# Nanobody variants against a bacterial SCP2 sterol-binding domain-containing protein

Target, a bacterial SCP2 sterol-binding domain-containing protein: MSTPKDIFETRIANKTANADLQKKINAVFRFDLSGPQGGTWIVDFKPGTAGVRQAPEQAQCTVGLTDTDFLAMLDGQMDPTRAFMSGKIKVTGEMMLAMKLGQLFQ

Starting nanobody, numbered sequentially like the target: QVQLQESGGGLVQAGGSLRLSCAGSGRTSSITGMAWFRQAPGKEREFVSSIFLDDGETVYRDSVKGRFTIARDNAANAVYLQMNSLKPEDTAVYYCAAAEANKFLFYWGQGTQVTVSS

Here is the predicted structure of the unmutated complex.
């Protein structure tokens, strides 16, 4: 079973290396996950600095959710659109950038 | 493609009420829910309320709970937001949004201004 750390360091990191996604997204996100497998990850889609790192840095858009909801969405067990509209995902900062995060949930 | 048109904004005294409406048209079969967001000048757009079209579940931002009510029109793809006990901090452009299931894709209206004077 994958952990949030595993997903950030492999699956999401691979997406940040994709040049088309960098161009489409071109922004830095912070994920604040609560729960026993939680933590703070920076997901950087800007060309030249793209990557994933576990650090409490500021970002243009901050996304908060539980570790279990994060896993459920990435595993296809929870609709990320419904999760956002029901308040399970908290977005602060440039909220319109969050609309580009659909690429992470495929 | 979904098109959304908001109406019902205006100027109102603190403590007053307004009712916003949002009419949707176009290809709406994949829409899972509709929502209201708002944006004050110089601030980020923020969630206000949502309603899910399959089961009617509603969600409210804490600061509006008990004062605002979201409901859908019996006609499909239409919602309204009843805003009571309005406060100056409710002043914002209010945007209607429609969301596609599973795609994290949103359609937005052009917004309607709500101004609450103290």
């Amino acid at each position: 079973m994958s952990t949030p750390k595993d997903i950030f360091e492999t699956r999401i990191a691979n997406k940040t290396a994709n040049a088309d996604l960098q161009k489409k997204i071109n922004a830095v996100f912070r994920f604040d996950l609560s729960g026993p497998q939680g933590g703070t990850w920076i997901v950087d889609f800007k060309p030249g600095t793209a990557g994933v790192r576990q650090a409490p840095e500021q970002a243009q858009c901050t996304v908060g959710l539980t570790d279990t909801d994060f896993l459920a969405m990435l595993d296809g067990q929870m609709d990320p659109t419904r999760a956002f509209m029901s308040g399970k995902i908290k977005v602060t900062g440039e909220m319109m950038l969050a609309m580009k995060l659909g690429q992470l949930f495929q | 493609q979904v098109q959304l048109q908001e109406s019902g904004g205006g100027l109102v005294q603190a403590g007053g009420s307004l009712r916003l409406s949002c009419a949707g048209s176009g290809r709406t079969s994949s829409i899972t829910g509709m929502a209201w967001f708002r944006q004050a000048p110089g601030k980020e757009r923020e969630f206000v309320s949502s309603i899910f079209l399959d089961d009617g579940e509603t969600v409210y931002r804490d600061s509006v709970k008990g004062r605002f009510t979201i409901a859908r029109d019996n006609a499909a793809n239409a919602v309204y937001l009843q805003m009571n006990s309005l406060k100056p901090e409710d002043t914002a452009v209010y945007y209607c949004a429609a969301a596609e299931a599973n795609k994290f894709l949103f359609y937005w209206g052009q917004g309607t201004q709500v101004t609450v004077s103290s």

All structures and effects described here come from computation, not from experimental measurement.

## G33A and L105D

The first variant combines G33A in CDR1 with L105D in CDR3 and is predicted to improve binding. Binder G33 only grazes target M85, whereas the added methyl group of alanine packs against it. Binder L105 has little contact to lose, and the aspartate makes no lasting one. Better packing is a plausible cause, although the edits are not separated. Both enter the working design.

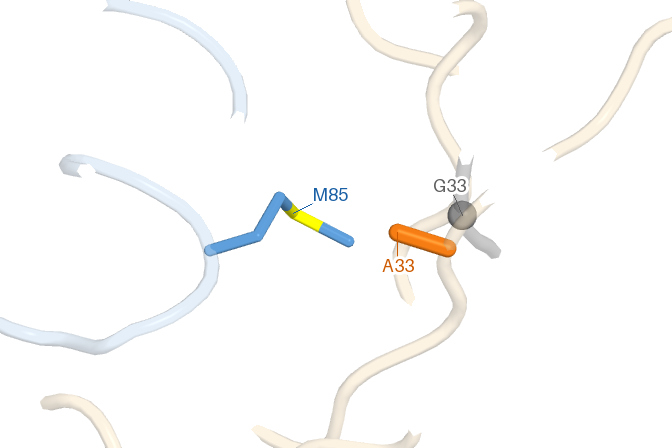
G33A beside target M85, with the old side chain gray, the new one orange and target residues blue. Only one of the repeated predictions is pictured each time, with dashes for its possible hydrogen bonds; some don't hold up in repeat predictions, and the text doesn't count them.

## E100Y and F104Y

For E100Y with F104Y, both in CDR3, the predicted effect is negative. Binder F104 packs against target P80, T81, M99, L101, G102 and F105, and its backbone hydrogen-bonds to T81. Tyrosine keeps only P80 and G102 and adds target Q106, suggesting that its hydroxyl suits this largely nonpolar site poorly. Binder Y100 finds no stable partner. Neither edit is kept.

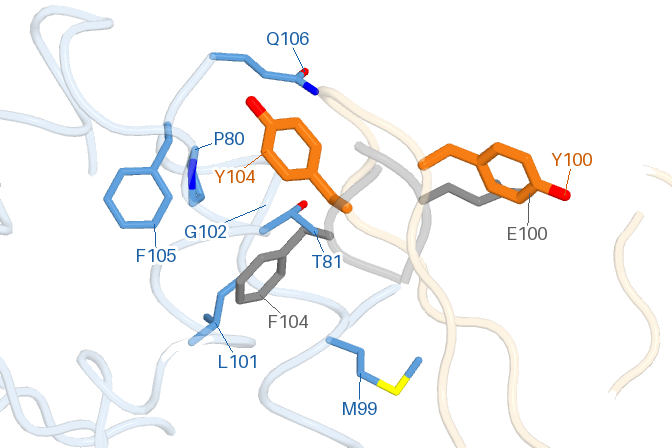
F104Y and E100Y with target P80, T81, M99, L101, G102, F105 and Q106.

## A35N and D55N

Pairing A35N in CDR1 with D55N in CDR2 is predicted to impair binding severely. Neutralizing binder D55 removes its salt bridge to target R82. Binder N35 still packs on target M85, but places a polar amide against a hydrophobic side chain. Either change could be costly, and the pair is discarded.

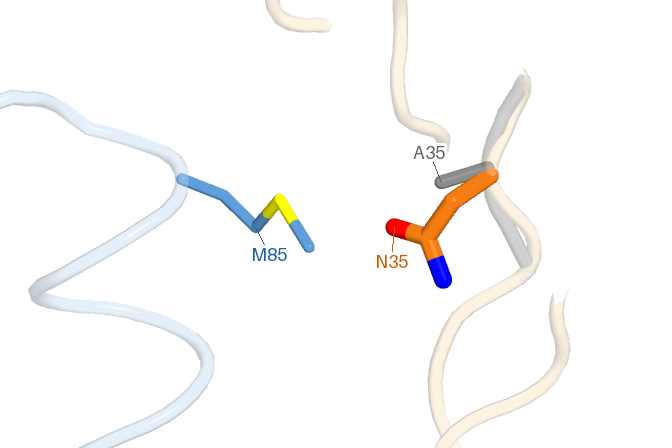
A35N near target M85, with the old binder laid onto the new pose.

## F52Q and F104T

The predicted effect of F52Q in CDR2 with F104T in CDR3 is strongly negative. In the working design, binder F52 lies against target R82, M85 and S86, while binder F104 covers the patch around target P80 and F105. With both rings replaced by polar side chains, no reliable pose emerges, so the loss cannot be apportioned. The phenylalanines stay.

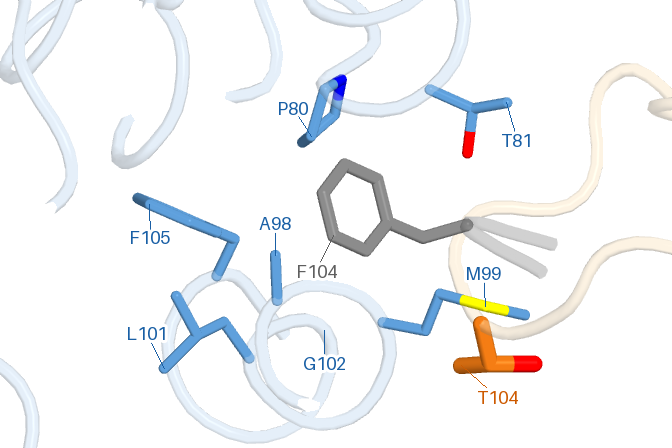
F104T with target P80, T81, A98, M99, L101, G102 and F105.

## F104W

On its own, the CDR3 edit F104W is predicted to improve binding. Tryptophan retains most of the phenylalanine contacts, including the backbone hydrogen bond to target T81, and trades target L101 for F84 and I89. It also hydrogen-bonds to the backbone of target A98. The larger indole appears to fill this hydrophobic site better while supplying an NH donor that phenylalanine lacks. W104 joins the working design.

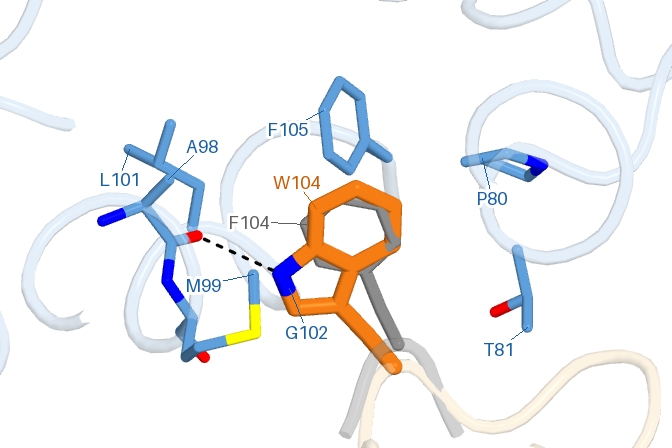
F104W with target P80, T81, A98, M99, L101, G102 and F105.

## N102G and W104F

Making N102G and W104F together in CDR3 has a negative predicted effect. Glycine preserves the hydrogen bond from the binder backbone to target D79. Phenylalanine regains target L101 but gives up F84, I89, M99 and the bond to A98, which makes it the likelier cause. The working design is unchanged.

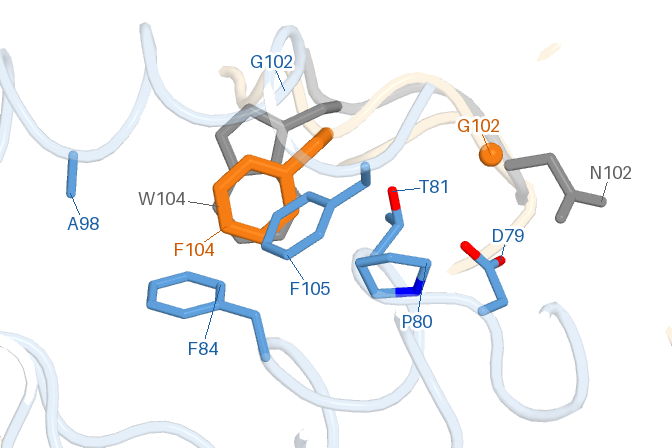
W104F and N102G with target D79, P80, T81, F84, A98, G102 and F105.

## A99V and F106Y

The CDR3 edits A99V and F106Y are predicted to impair binding greatly. Binder V99 adds target T81 to its contact with M85, whereas binder Y106 loses both residues and holds only target F84 and M99. The backbone bond from binder W104 to T81 also disappears. The extra bulk may displace the loop from a close fit. Both edits are dropped.

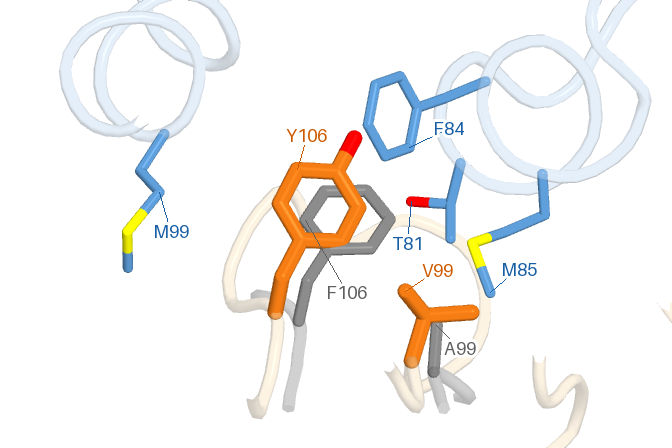
F106Y and A99V with target T81, F84, M85 and M99.

## N102S and F106S

A large negative effect is predicted for N102S with F106S, again in CDR3. Serine cannot span the surface that binder F106 covers, and merely brushes target F84 and M99. Binder S102 loses the backbone bond to target D79, and binder W104 loses its bond to target T81 and its packing on F84. The ring at 106 may therefore help seat the whole loop. This variant is set aside.

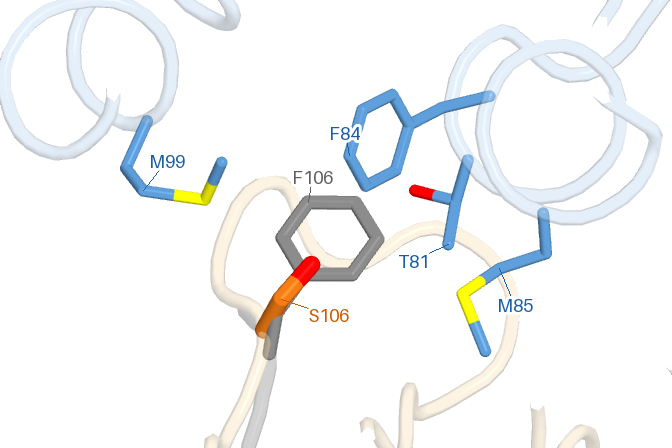
F106S with target T81, F84, M85 and M99.

## A101K and N102G

With A101K and N102G in CDR3, predicted binding is essentially unchanged. Binder K101, like alanine, hardly reaches target D79 and forms no salt bridge. Glycine again keeps the backbone bond to D79, so the asparagine side chain seems dispensable here. The working design retains A101 and N102.

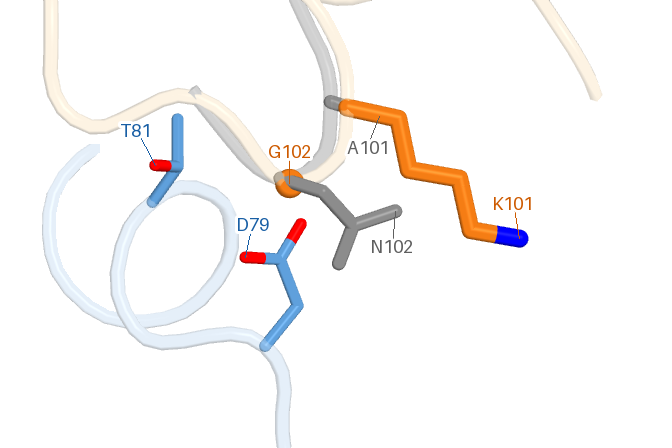
N102G and A101K with target D79 and T81.

## S50N and F52Y

S50N and F52Y, both in CDR2, are predicted to impair binding markedly. Binder S50 normally hydrogen-bonds to the backbone of target M85, beside the ring of binder F52. Both replacements are larger and might crowd this spot, but the variant cannot be placed with confidence, leaving the cause uncertain. Neither is adopted.

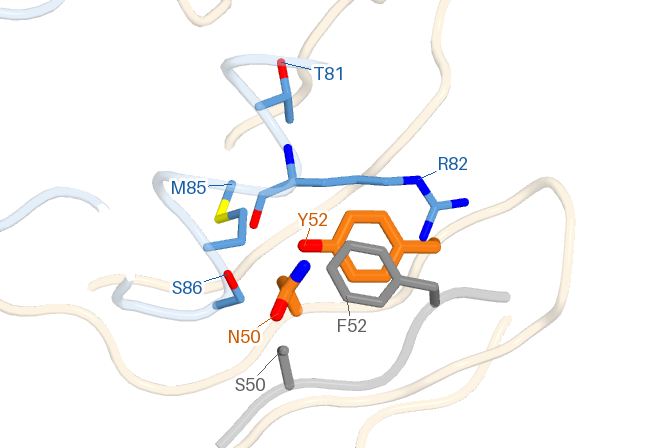
F52Y and S50N with target T81, R82, M85 and S86.

## L53F and E100A

For L53F in CDR2 with E100A in CDR3, the predicted effect is positive. Binder position 53 has no persistent target contact with either side chain, and position 100 only skims target T81. Elsewhere, binder N102 gains packing on target D79, while binder A33 loosens from target M85. These contacts do not clearly explain the gain. Both edits are carried forward.

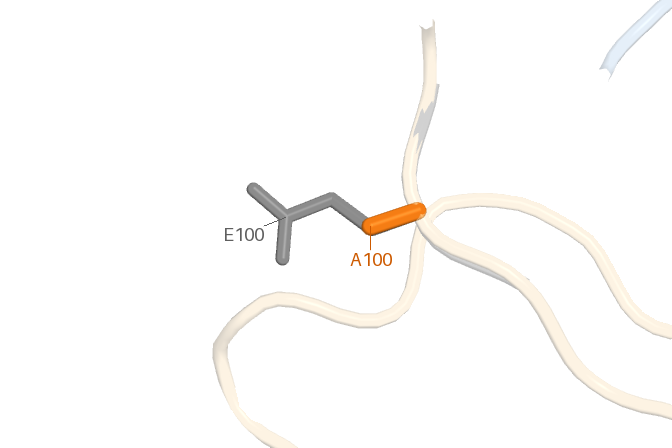
E100A, with no target residue close enough to be drawn.

## W104I

The single CDR3 edit W104I has a strongly negative predicted effect. Isoleucine makes only glancing contact with target M99, Q103 and Q106, losing the broad packing and hydrogen bonds of tryptophan. The bond from binder N102 to target D79 goes too. Hydrophobicity alone seems insufficient at a site that accommodates a wide, flat ring. W104 is retained.

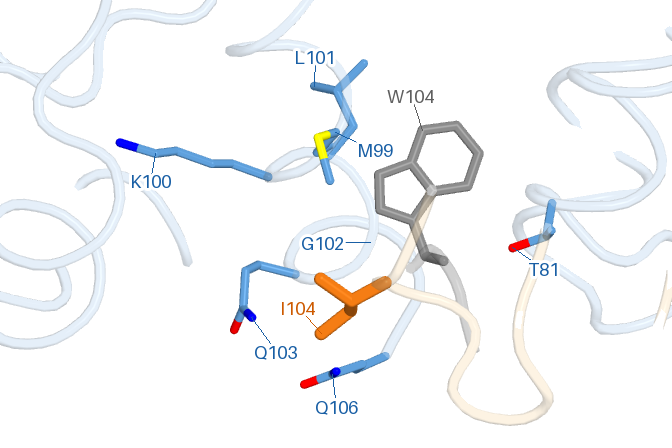
W104I with target T81, M99, K100, L101, G102, Q103 and Q106.

## A99G

Removing a methyl group from CDR3 through A99G is predicted to impair binding. Binder A99 packs on target M85, which glycine scarcely touches, and a backbone bond to target T81 shifts from binder K103 to A100. Lost packing and added loop flexibility could both contribute. Alanine remains in the working design.

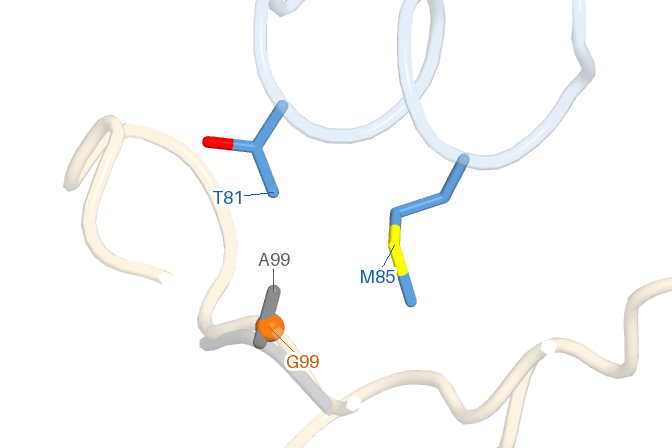
A99G with target T81 and M85.

## F52E

F52E in CDR2 is predicted to impair binding severely, and no dependable pose is found. Although glutamate could in principle pair with target R82, binder D54, D55 and E57 already do so. Another negative charge probably cannot compensate for losing the ring that covers target R82, M85 and S86. The edit is rejected.

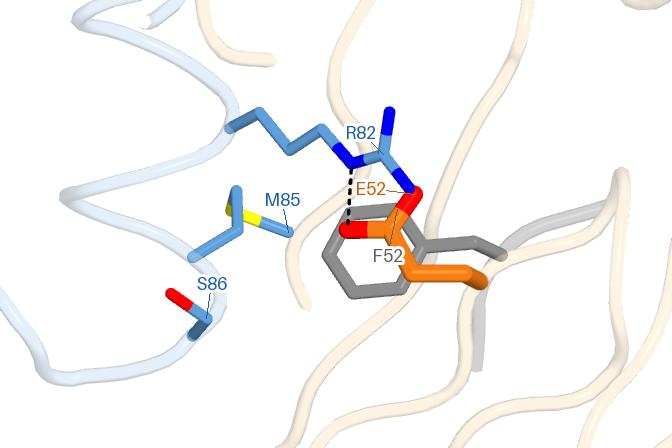
F52E with target R82, M85 and S86.

## S50Q and F52I

The predicted effect of the CDR2 pair S50Q and F52I is large and negative. Glutamine is much longer than the serine that bonds to the backbone of target M85, and isoleucine is nonpolar but lacks the flat face of phenylalanine. Without a trustworthy pose, neither explanation can be checked. Binder S50 and F52 stay.

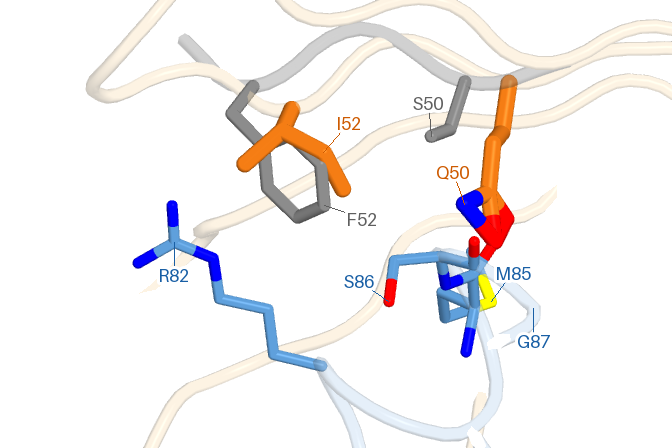
S50Q and F52I with target R82, M85, S86 and G87.

## D55Y and W104R

Combining D55Y in CDR2 with W104R in CDR3 is predicted to impair binding substantially. Neither new residue keeps a lasting target contact. Tyrosine forfeits the salt bridge to target R82, and the charged arginine is presumably a poor match for the hydrophobic tryptophan site. Binder N102 also detaches from target D79. Both edits are discarded.

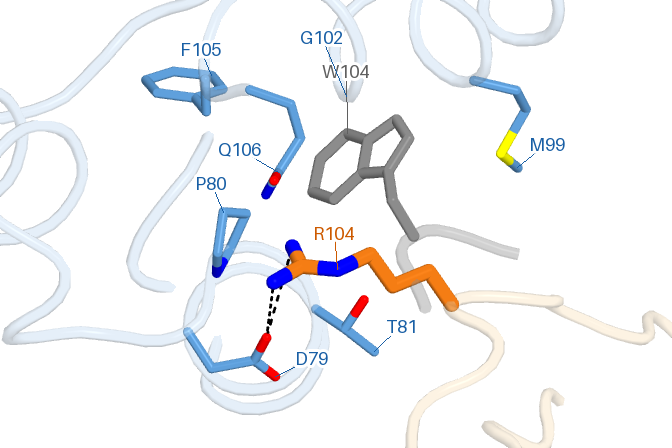
W104R with target D79, P80, T81, M99, G102, F105 and Q106.

## A33G and W104F

Restoring two starting residues, through A33G in CDR1 and W104F in CDR3, has a strongly negative predicted effect. Binder position 33 lightly touches target M85 either way. Binder F104 now packs only on target P80 and T81, and binder N102 loses target D79. The contacts point toward the missing indole, although glycine may contribute. The working design stands.

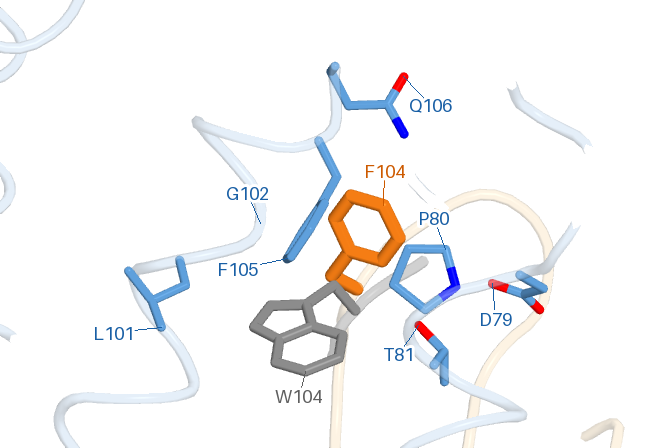
W104F with target D79, P80, T81, L101, G102, F105 and Q106.

## A35V and F52Y

A35V in CDR1 with F52Y in CDR2 is predicted to impair binding heavily. Binder A35 and F52 both pack on target M85, and enlarging them leaves no credible pose. Both variants containing Y52 share this result, which casts suspicion on the hydroxyl, but each includes a second edit. Neither edit is kept.

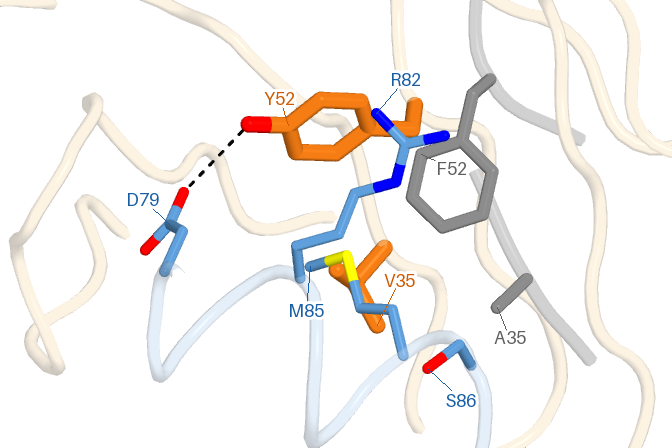
F52Y and A35V with target D79, R82, M85 and S86.

## The final design and the target's preferences

The best design carries G33A, L53F, E100A, F104W and L105D. It is predicted to bind far better than the starting nanobody, with a confidently modelled interface. Only F104W has its benefit shown in isolation.

Final sequence: QVQLQESGGGLVQAGGSLRLSCAGSGRTSSITAMAWFRQAPGKEREFVSSIFFDDGETVYRDSVKGRFTIARDNAANAVYLQMNSLKPEDTAVYYCAAAAANKWDFYWGQGTQVTVSS

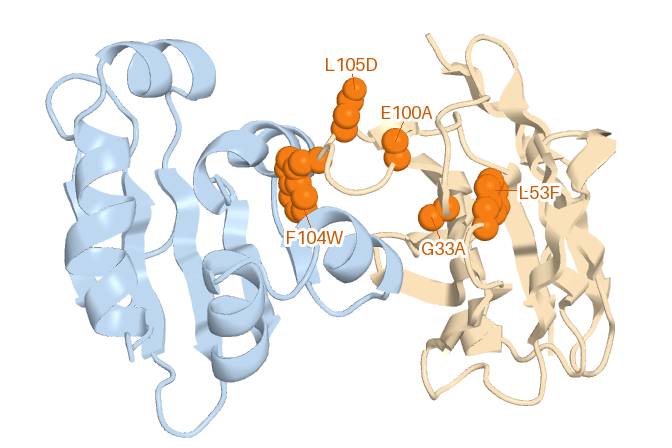
The final complex, with the target pale blue, the binder pale orange and side chains that differ from the start as orange spheres.

The predictions favor aromatic rings on the target's largely helical, methionine-rich surface. Tryptophan is preferred at binder position 104, where it packs among target P80, T81, F84, I89, M99, G102 and F105 and hydrogen-bonds to the target backbone. Phenylalanine is favored at 106, against target F84, M85 and M99, and at 52, against target R82, M85 and S86. Binder framework residues F37, R45, F47 and W108 extend the packing, though none is varied here.

Around target M85, the predictions favor small side chains: alanine at binder 35 and 99, and a hydrogen-bonding serine at 50. Target R82 is matched by the acidic binder residues D54, D55 and E57, while the CDR3 backbone at 102 to 104 bonds to target D79 and T81.

The predictions argue against replacing W104 or F52, shrinking F106, adding hydroxyls to the contacting phenylalanines, removing the charge at 55, and either trimming A99 or crowding target M85. Much of this evidence comes from paired edits, so the clearest individual preferences are for binder W104, F52 and A99.